# Tuning an antibody Fv against Agrococcus immunity protein 35

The target is immunity protein 35 from Agrococcus, possibly a single domain of it: MDAEREASPGISRERALEIVRLMLDALEAQSGARYAIFDGERGIDGILDHGDVWIVVWNAADFVATGDARRMLIGAGPYLVAKDDGAVAMLPSAFPVDEGVSRWRASRGR

The starting Fv, numbered sequentially along each chain: VH: DVKLVESGGGLVKLGGSLKLSCAASGFTFSSYAMSWVRQTPEKRLELVATIFHLGGIVYHPDTMKGRFTISRDNAKNTLYLQMSSLKSEDTALYYCARGAYWLLYVFEYWGQGTTLTVSS VL: DVVMTQTPLSLPVSLGDPASISCRSSQSVLDSLGNEFLHWYLQKPGQSPKLLIYKVSNRFSGVPDKFSGSGSGTDFTLKISRVEAEDQGVYFCSQVRGGRLTFGGGTKLEIK

Predicted complex (target, then binder):
């Protein structure tokens, strides 16, 4: 019982990455551009444990690969993936993650 | 209230060096990208450099050619611009500006500016 | 780089009249997510620039509704429905694409 609760039955880190990759595939199909999730190599983690949600950080693929700010997509808000049910939303890029998550929780609870 | 205060401007000879500072208050400094924007005597605005809140990523236009180094000290809530190999065209009013988190270059807040004059 | 061209460079306006300022980019500012990061700033005499409009048409907090932005692609317009003395200053557009920021050359608005 305790081991199962410690292991959490919610959406795993790996599943959250898969969900967001599918969202990015859909965006690529619409835009013709290429997108990628950060891999940590440049000091930018691609996925953050934010308590009851995962936060997945992504951008233009060539910015992720090179770190060249000239290639950055500035409107690429991180994805939120709820650990309980896998609900997904792109957070507004204009807010820090904490504020974006708070706004998402408020809108969901209404 | 968000407050940005630039300092360190002055008169400098061609080829010289100078370091500008911007003291920030009224917000969580480490959470925001910060920029230097200059206004020339002709009143044109130019981005000088940006330092992102993530991974130490910086950007500067090709026209600065690596002569300027932007840095930040999050413990002191201070943004810096180290300038070297100064040219007459670097004479300008230098502003510190705060962007939004990932919505960069929407400069919601600007300081009052500090003046750099480059003379021969 | 994207070049931003503002017209007119100088705009004398009678008190109470409307004003319109054009900003044109050398390339489309539309990004792969469908956003246009085209912004407008006002620099009043003796002050630093202040944000008016972001993303083409969104008024920043505290900006009166007499300011409106419009346009798409390469052609953008800032309109002021009724000019007052406090609206005097230099208006700048800016664009951001691929992490690169460029400003227009400015439009000086004065009461004649």
């Amino acid at each position: 019982m305790d081991a199962e609760r410690e292991a959490s039955p919610g959406i795993s880190r790996e599943r959250a990455l898969e969900i967001v990759r599918l969202m990015l595939d859909a965006l690529e199909a619409q835009s013709g551009a290429r997108y990628a999730i950060f891999d940590g190599e440049r000091g930018i983690d691609g996925i953050l444990d934010h308590g009851d949600v995962w936060i997945v950080v992504w951008n233009a693929a060539d910015f992720v690969a090179t770190g060249d700010a000239r290639r950055m997509l500035i409107g690429a808000g991180p994805y939120l993936v709820a650990k309980d049910d896998g609900a997904v939303a792109m957070l507004p890029s204009a807010f820090p993650v904490d504020e974006g998550v708070s706004r998402w929780r408020a809108s969901r609870g209404r | 209230d968000v407050k940005l205060v630039e300092s360190g401007g002055g008169l400098v000879k061609l080829g010289g060096s100078l370091k500008l500072s911007c003291a920030a208050s009224g917000f969580t400094f480490s959470s925001y990208a910060m920029s230097w924007v200059r206004q020339t005597p002709e009143k044109r605005l130019e981005l000088v450099a940006t330092i992102f809140h993530l991974g130490g990523i910086v950007y500067h236009p090709d026209t600065m050619k690596g002569r300027f180094t932007i840095s930040r000290d999050n413990a002191k809530n201070t943004l810096y611009l180290q300038m070297s190999s100064l040219k007459s065209e670097d004479t300008a009013l230098y502003y510190c500006a705060r962007g939004a988190y990932w919505l960069l270059y929407v400069f919601e807040y600007w300081g009052q500016g500090t003046t750099l004059t480059v003379s021969s | 780089d994207v070049v931003m061209t503002q017209t007119p460079l100088s705009l004398p306006v009678s008190l109470g009249d409307p004003a319109s300022i054009s900003c044109r980019s050398s390339q489309s500012v539309l990004d792969s997510l469908g956003n246009e990061f085209l912004h407008w700033y006002l620099q009043k005499p003796g002050q630093s620039p202040k944000l008016l409009i972001y993303k083409v048409s969104n008024r920043f907090s505290g900006v009166p509704d007499k300011f409106s932005g419009s346009g798409s692609g390469t052609d953008f317009t800032l309109k002021i429905s009724r000019v007052e003395a406090e609206d005097q200053g230099v208006y700048f557009c800016s664009q951001v694409r691929g992490g690169r920021l460029t400003f227009g050359g400015g439009t000086k608005l004065e009461i004649k």

All structures and substitution effects here come from computational prediction, not from measurement.

## Candidate 1: VL F37Y

VL F37, in CDR-L1, rests against target I74 and G75. Adding a hydroxyl with F37Y is predicted to be neutral, so the starting design remains the running best.

The tyrosine still meets I74 and hydrogen bonds to its backbone, but the G75 contact goes, as does VL R100's packing against target R70. The gains and losses may simply cancel.

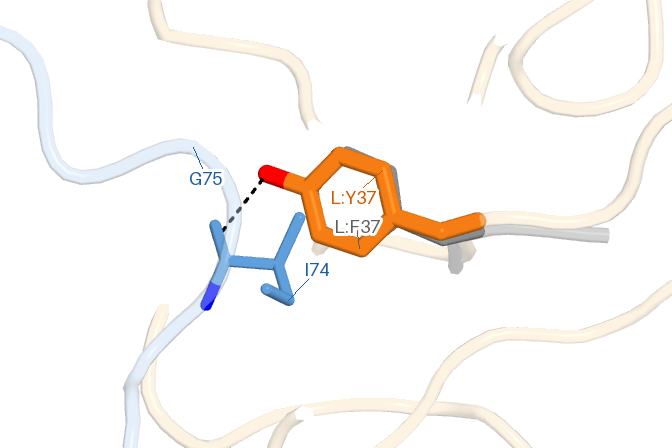
VL F37Y beside target I74 and G75, with the old side chain in gray, the new one in orange and target residues in blue. These views use one predicted model apiece and draw its polar contacts as dashes; the discussion ignores those that don't recur across predictions.

## Candidate 2: VH L104G

In CDR-H3, VH L104 lies against target M72 and I74, and L104G removes its side chain. The substitution is predicted to strengthen binding and joins the running best.

Glycine makes no consistent contact with the target, so contacts alone don't explain the gain. Extra room or backbone freedom may help the loop settle.

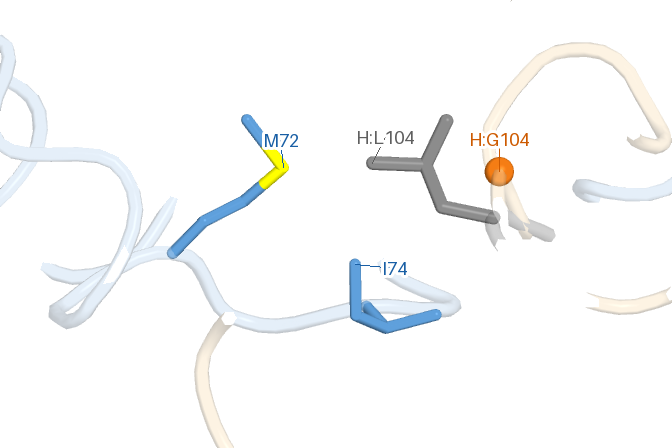
VH L104G with target M72 and I74.

## Candidate 3: VH F52I

VH F52, in CDR-H2, presses its ring against target M72. Swapping in a branched aliphatic side chain with F52I is predicted to be deleterious, and phenylalanine stays.

Isoleucine loses reliable contact with the target. Methionine often pairs well with aromatic rings, and a shorter side chain probably cannot supply the same surface.

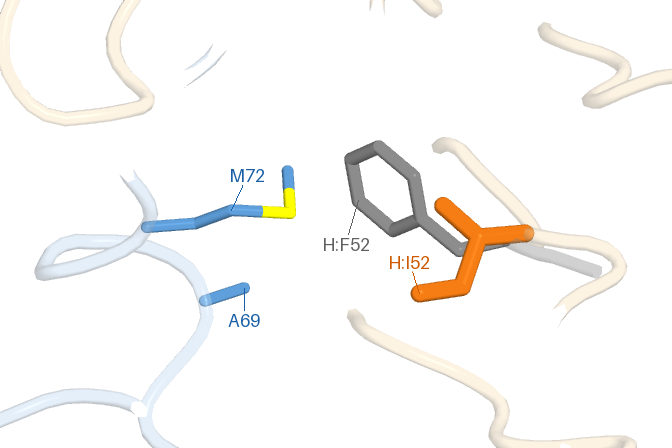
VH F52I with target A69 and M72.

## Candidate 4: VH F52L

F52L offers target M72 a leucine in place of the same VH ring. This is predicted to weaken binding sharply, and the running best is unchanged.

The Fv can no longer be placed on the target with confidence, leaving no new contacts to interpret. Together, the isoleucine and leucine results suggest that the ring's size or flatness matters beyond hydrophobicity.

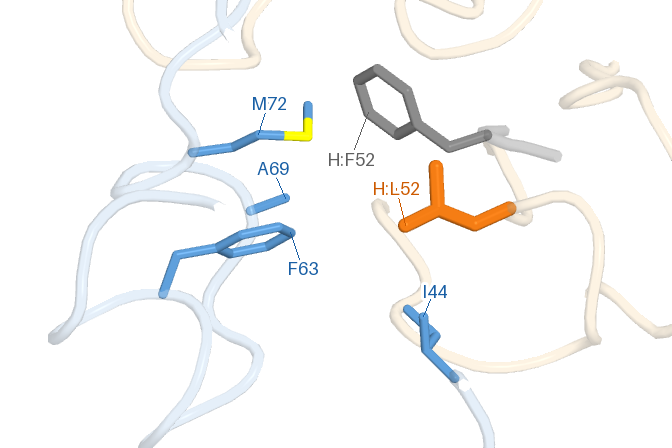
VH F52L with target I44, F63, A69 and M72.

## Candidate 5: VL L33V

VL L33, in CDR-L1, nestles against target W58, L73 and A76. Shortening it with L33V is predicted to be strongly deleterious, so leucine is kept.

No trustworthy binding arrangement emerges. Valine may be too short to fill this hydrophobic patch.

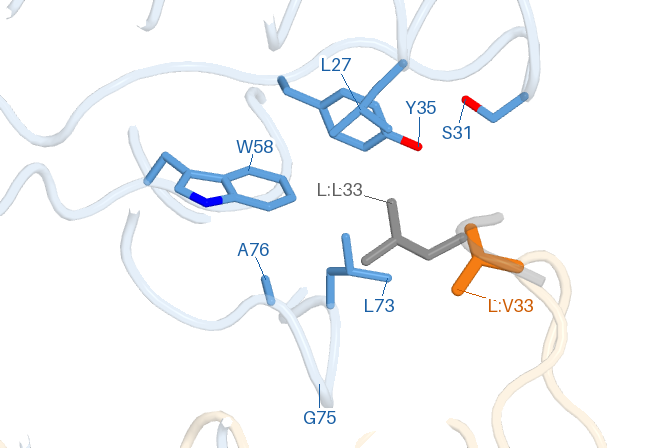
VL L33V with target residues including Y35, W58, L73 and A76.

## Candidate 6: VH Y101S

VH Y101, in CDR-H3, lies along the target loop at A94, F95 and P96. Y101S trades its ring for a small polar side chain. The change is predicted to be beneficial, and the running best now carries VH Y101S/L104G.

Serine only grazes target S93, A94 and F95. Less contact is no explanation in itself, but the tyrosine may have kept CDR-H3 from sitting comfortably against this loop.

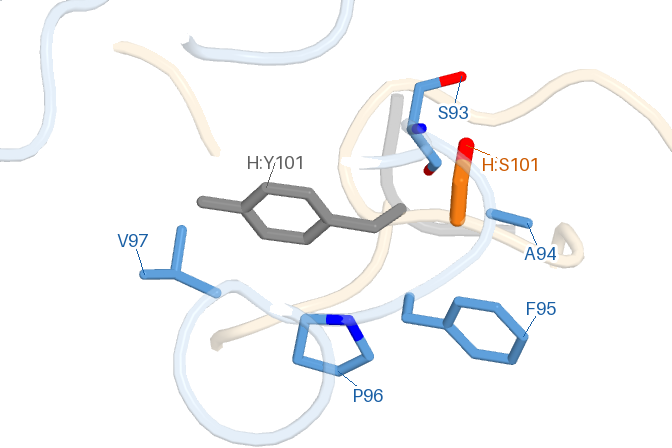
VH Y101S with the target stretch from S93 to V97.

## Candidate 7: VL F37Y

VL F37 still touches target I74 and G75 when F37Y returns, now alongside both CDR-H3 substitutions. Here it is predicted to weaken binding greatly, and it is dropped.

The modelled complex becomes uncertain, although the same substitution was neutral in the starting design. Perhaps the altered CDR-H3 leaves less room for the hydroxyl. A substitution's predicted effect can depend on the rest of the sequence.

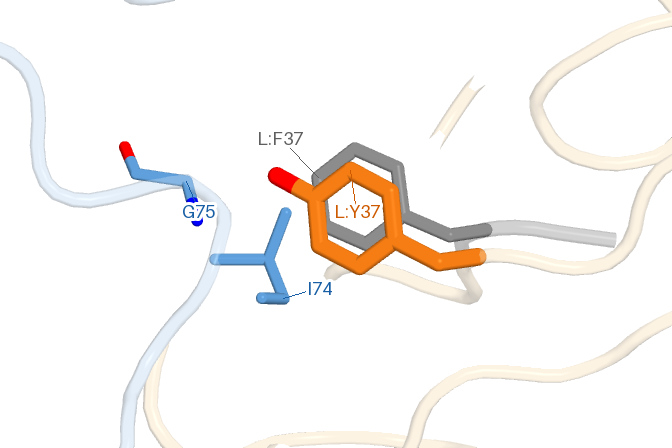
VL F37Y with target I74 and G75.

## Candidate 8: VL N35T

VL N35, in CDR-L1, just brushes target G75. N35T, which substitutes another polar residue, is predicted to be neutral and is not carried forward.

Threonine has no lasting target contact. This position probably sits too near the rim for the swap to matter.

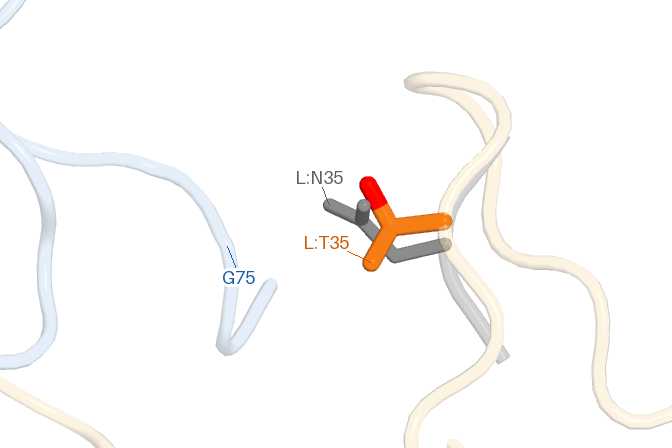
VL N35T with target G75.

## Candidate 9: VL G98I

In CDR-L3, VL G98 makes glancing contact with target A69, R70, M72 and I74. G98I adds a bulky hydrophobic side chain. Predicted binding hardly moves, and the running best stands.

Isoleucine merely skims R70 and M72. Elsewhere, the backbones of VH H60 and L103 gain hydrogen bonds to target R70 and S93, respectively, while VL R100 stops packing against R70. The added bulk seems to be accommodated without finding a pocket.

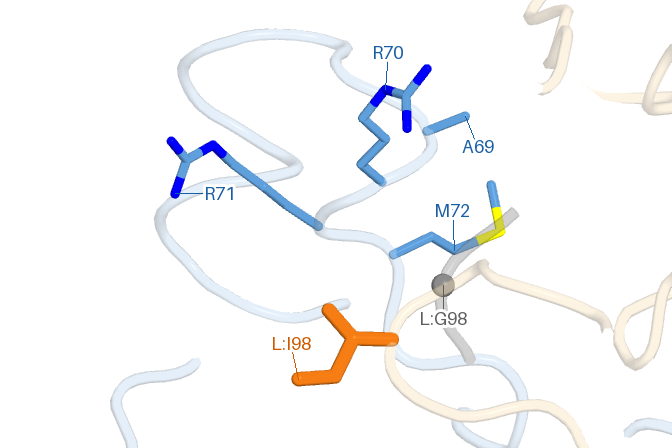
VL G98I with target A69, R70, R71 and M72.

## Candidate 10: VL R97H/G99S

Both substitutions fall in CDR-L3, where VL R97 has no regular target contact and VL G99 forms a backbone-to-backbone hydrogen bond with target A69. R97H/G99S is predicted to be neutral, so neither change is retained.

The histidine also stays clear of the target. The serine hydrogen bonds to the backbones of A69 and M72 and leans on R70. The VH H60 backbone gains a hydrogen bond to R70, while VL R100's packing there is lost. These shifts may offset each other, and the two substitutions' effects cannot be separated.

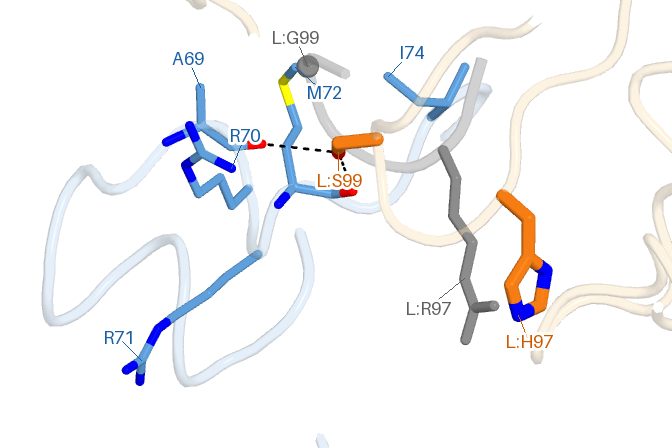
VL R97H/G99S with target A69, R70, R71, M72 and I74.

## Candidate 11: VL L33F

VL L33 now contacts target W58, L73, G75 and A76. Enlarging it with L33F is predicted to be highly deleterious, and leucine remains.

The prediction gives no dependable complex. With valine also faring badly, the patch appears selective for size and shape, and a rigid ring may overfill it.

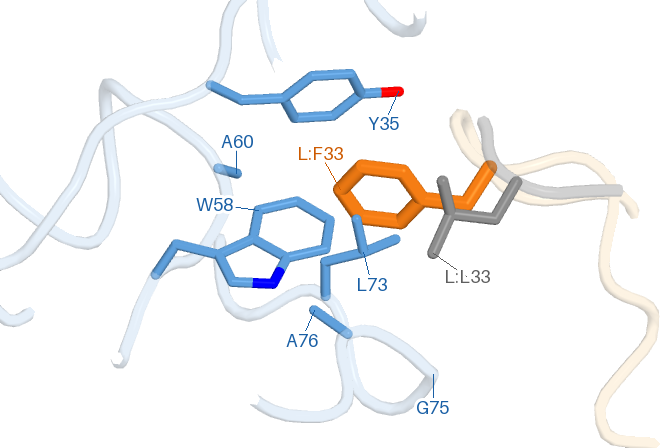
VL L33F laid onto the earlier design's pose, with target residues including W58, L73, G75 and A76.

## Candidate 12: VH G104K

VH G104 makes only faint contact with target I74. G104K introduces a long, positively charged side chain. Predicted binding falls steeply, so glycine is kept.

The Fv's placement becomes unreliable. Lysine would plausibly bring back bulk while burying a charge beside a hydrophobic residue, which fits the predicted order of glycine, then leucine, then lysine.

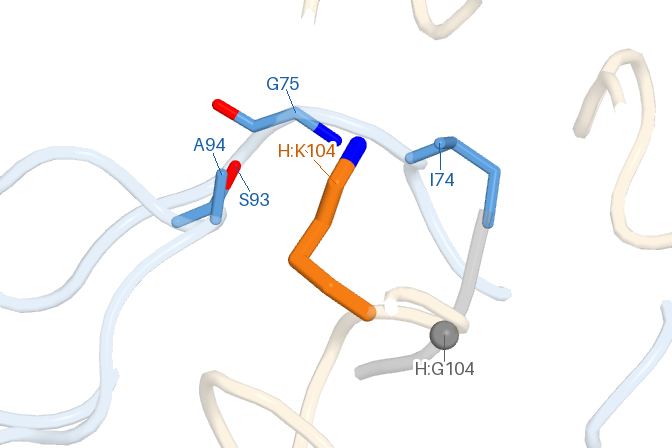
VH G104K with target I74, G75, S93 and A94.

## Candidate 13: VL R100L

VL R100, in CDR-L3, lies against target R70, putting like charges close together. R100L removes the binder's charge and is predicted to weaken binding substantially. The arginine stays.

Leucine still touches R70, and VH V58 gains contact with target A69. However, VH S31, I57 and Y59 lose their packing against target P96, F63 and R70, respectively. Such scattered losses suggest that the arginine helps position the Fv, outweighing any repulsion.

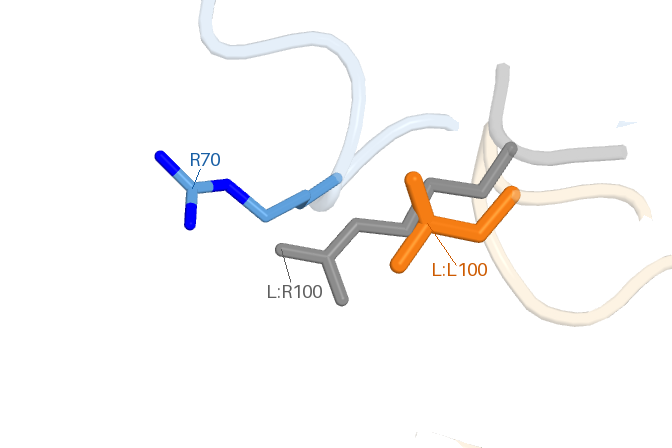
VL R100L with target R70.

## Candidate 14: VH A100Q/VL G99S

VH A100, in CDR-H3, lightly touches target A94, while VL G99 shares a backbone hydrogen bond with target A69. Together, A100Q and G99S are predicted to be beneficial, and both enter the running best.

The glutamine packs against A94, and the serine both packs against A69 and hydrogen bonds to its backbone. VH L103 gains contact with target G75, while VL R100 no longer packs against R70. A closer fit at both sites may explain the gain, but neither substitution is tested alone, so the credit belongs to the pair.

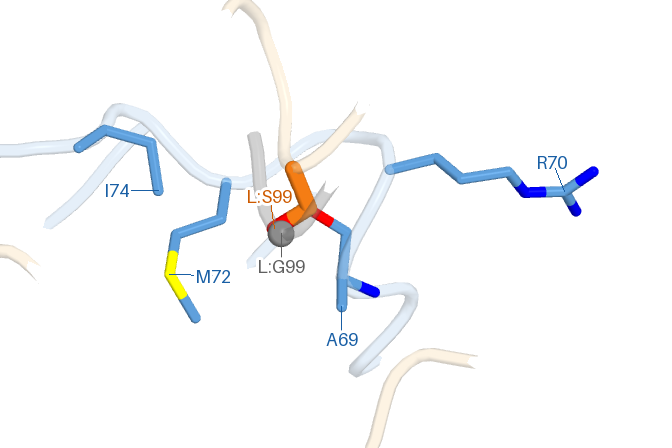
VL G99S with target A69, R70, M72 and I74.

## The resulting design

The overall best carries VH A100Q/Y101S/L104G and VL G99S. It has a confidently modelled interface and is predicted to bind far better than the starting Fv.

Its sequence: VH: DVKLVESGGGLVKLGGSLKLSCAASGFTFSSYAMSWVRQTPEKRLELVATIFHLGGIVYHPDTMKGRFTISRDNAKNTLYLQMSSLKSEDTALYYCARGQSWLGYVFEYWGQGTTLTVSS VL: DVVMTQTPLSLPVSLGDPASISCRSSQSVLDSLGNEFLHWYLQKPGQSPKLLIYKVSNRFSGVPDKFSGSGSGTDFTLKISRVEAEDQGVYFCSQVRGSRLTFGGGTKLEIK

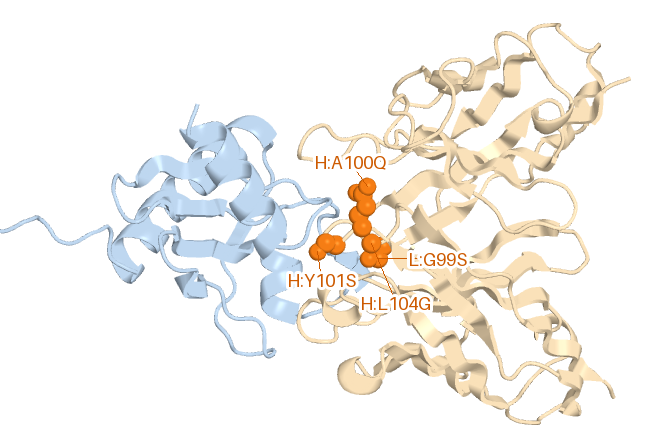
The final complex, with the target in pale blue, the binder in pale orange and side chains that differ from the start as orange spheres.

## What this target wants

The predictions favor well-fitted hydrophobic side chains around the target's M72–G75 loop: phenylalanine at VH 52 against M72, leucine at VL 33 against W58 and L73, and phenylalanine at VL 37 against I74. VH L103, VH Y105 and VL V96 also surround I74, though they are never varied.

Along target S93–P96, the predictions favor a CDR-H3 with small residues at VH 101 and 104. In the final model, VH S101 and W102 form backbone hydrogen bonds with A94 and S93, respectively, and the tryptophan reaches target V57, P78 and V97. Glutamine at VH 100 is favored in combination with serine at VL 99.

Around target A69 and R70, the modelled interface includes packing by VH I57 and Y59 and a salt bridge from VH D62 to R70, all at unvaried positions. Arginine at VL 100 is preferred over leucine despite the nearby like charge.

The predictions disfavor isoleucine or leucine at VH 52, valine or phenylalanine at VL 33, lysine at VH 104, and tyrosine at VL 37 once CDR-H3 has been trimmed.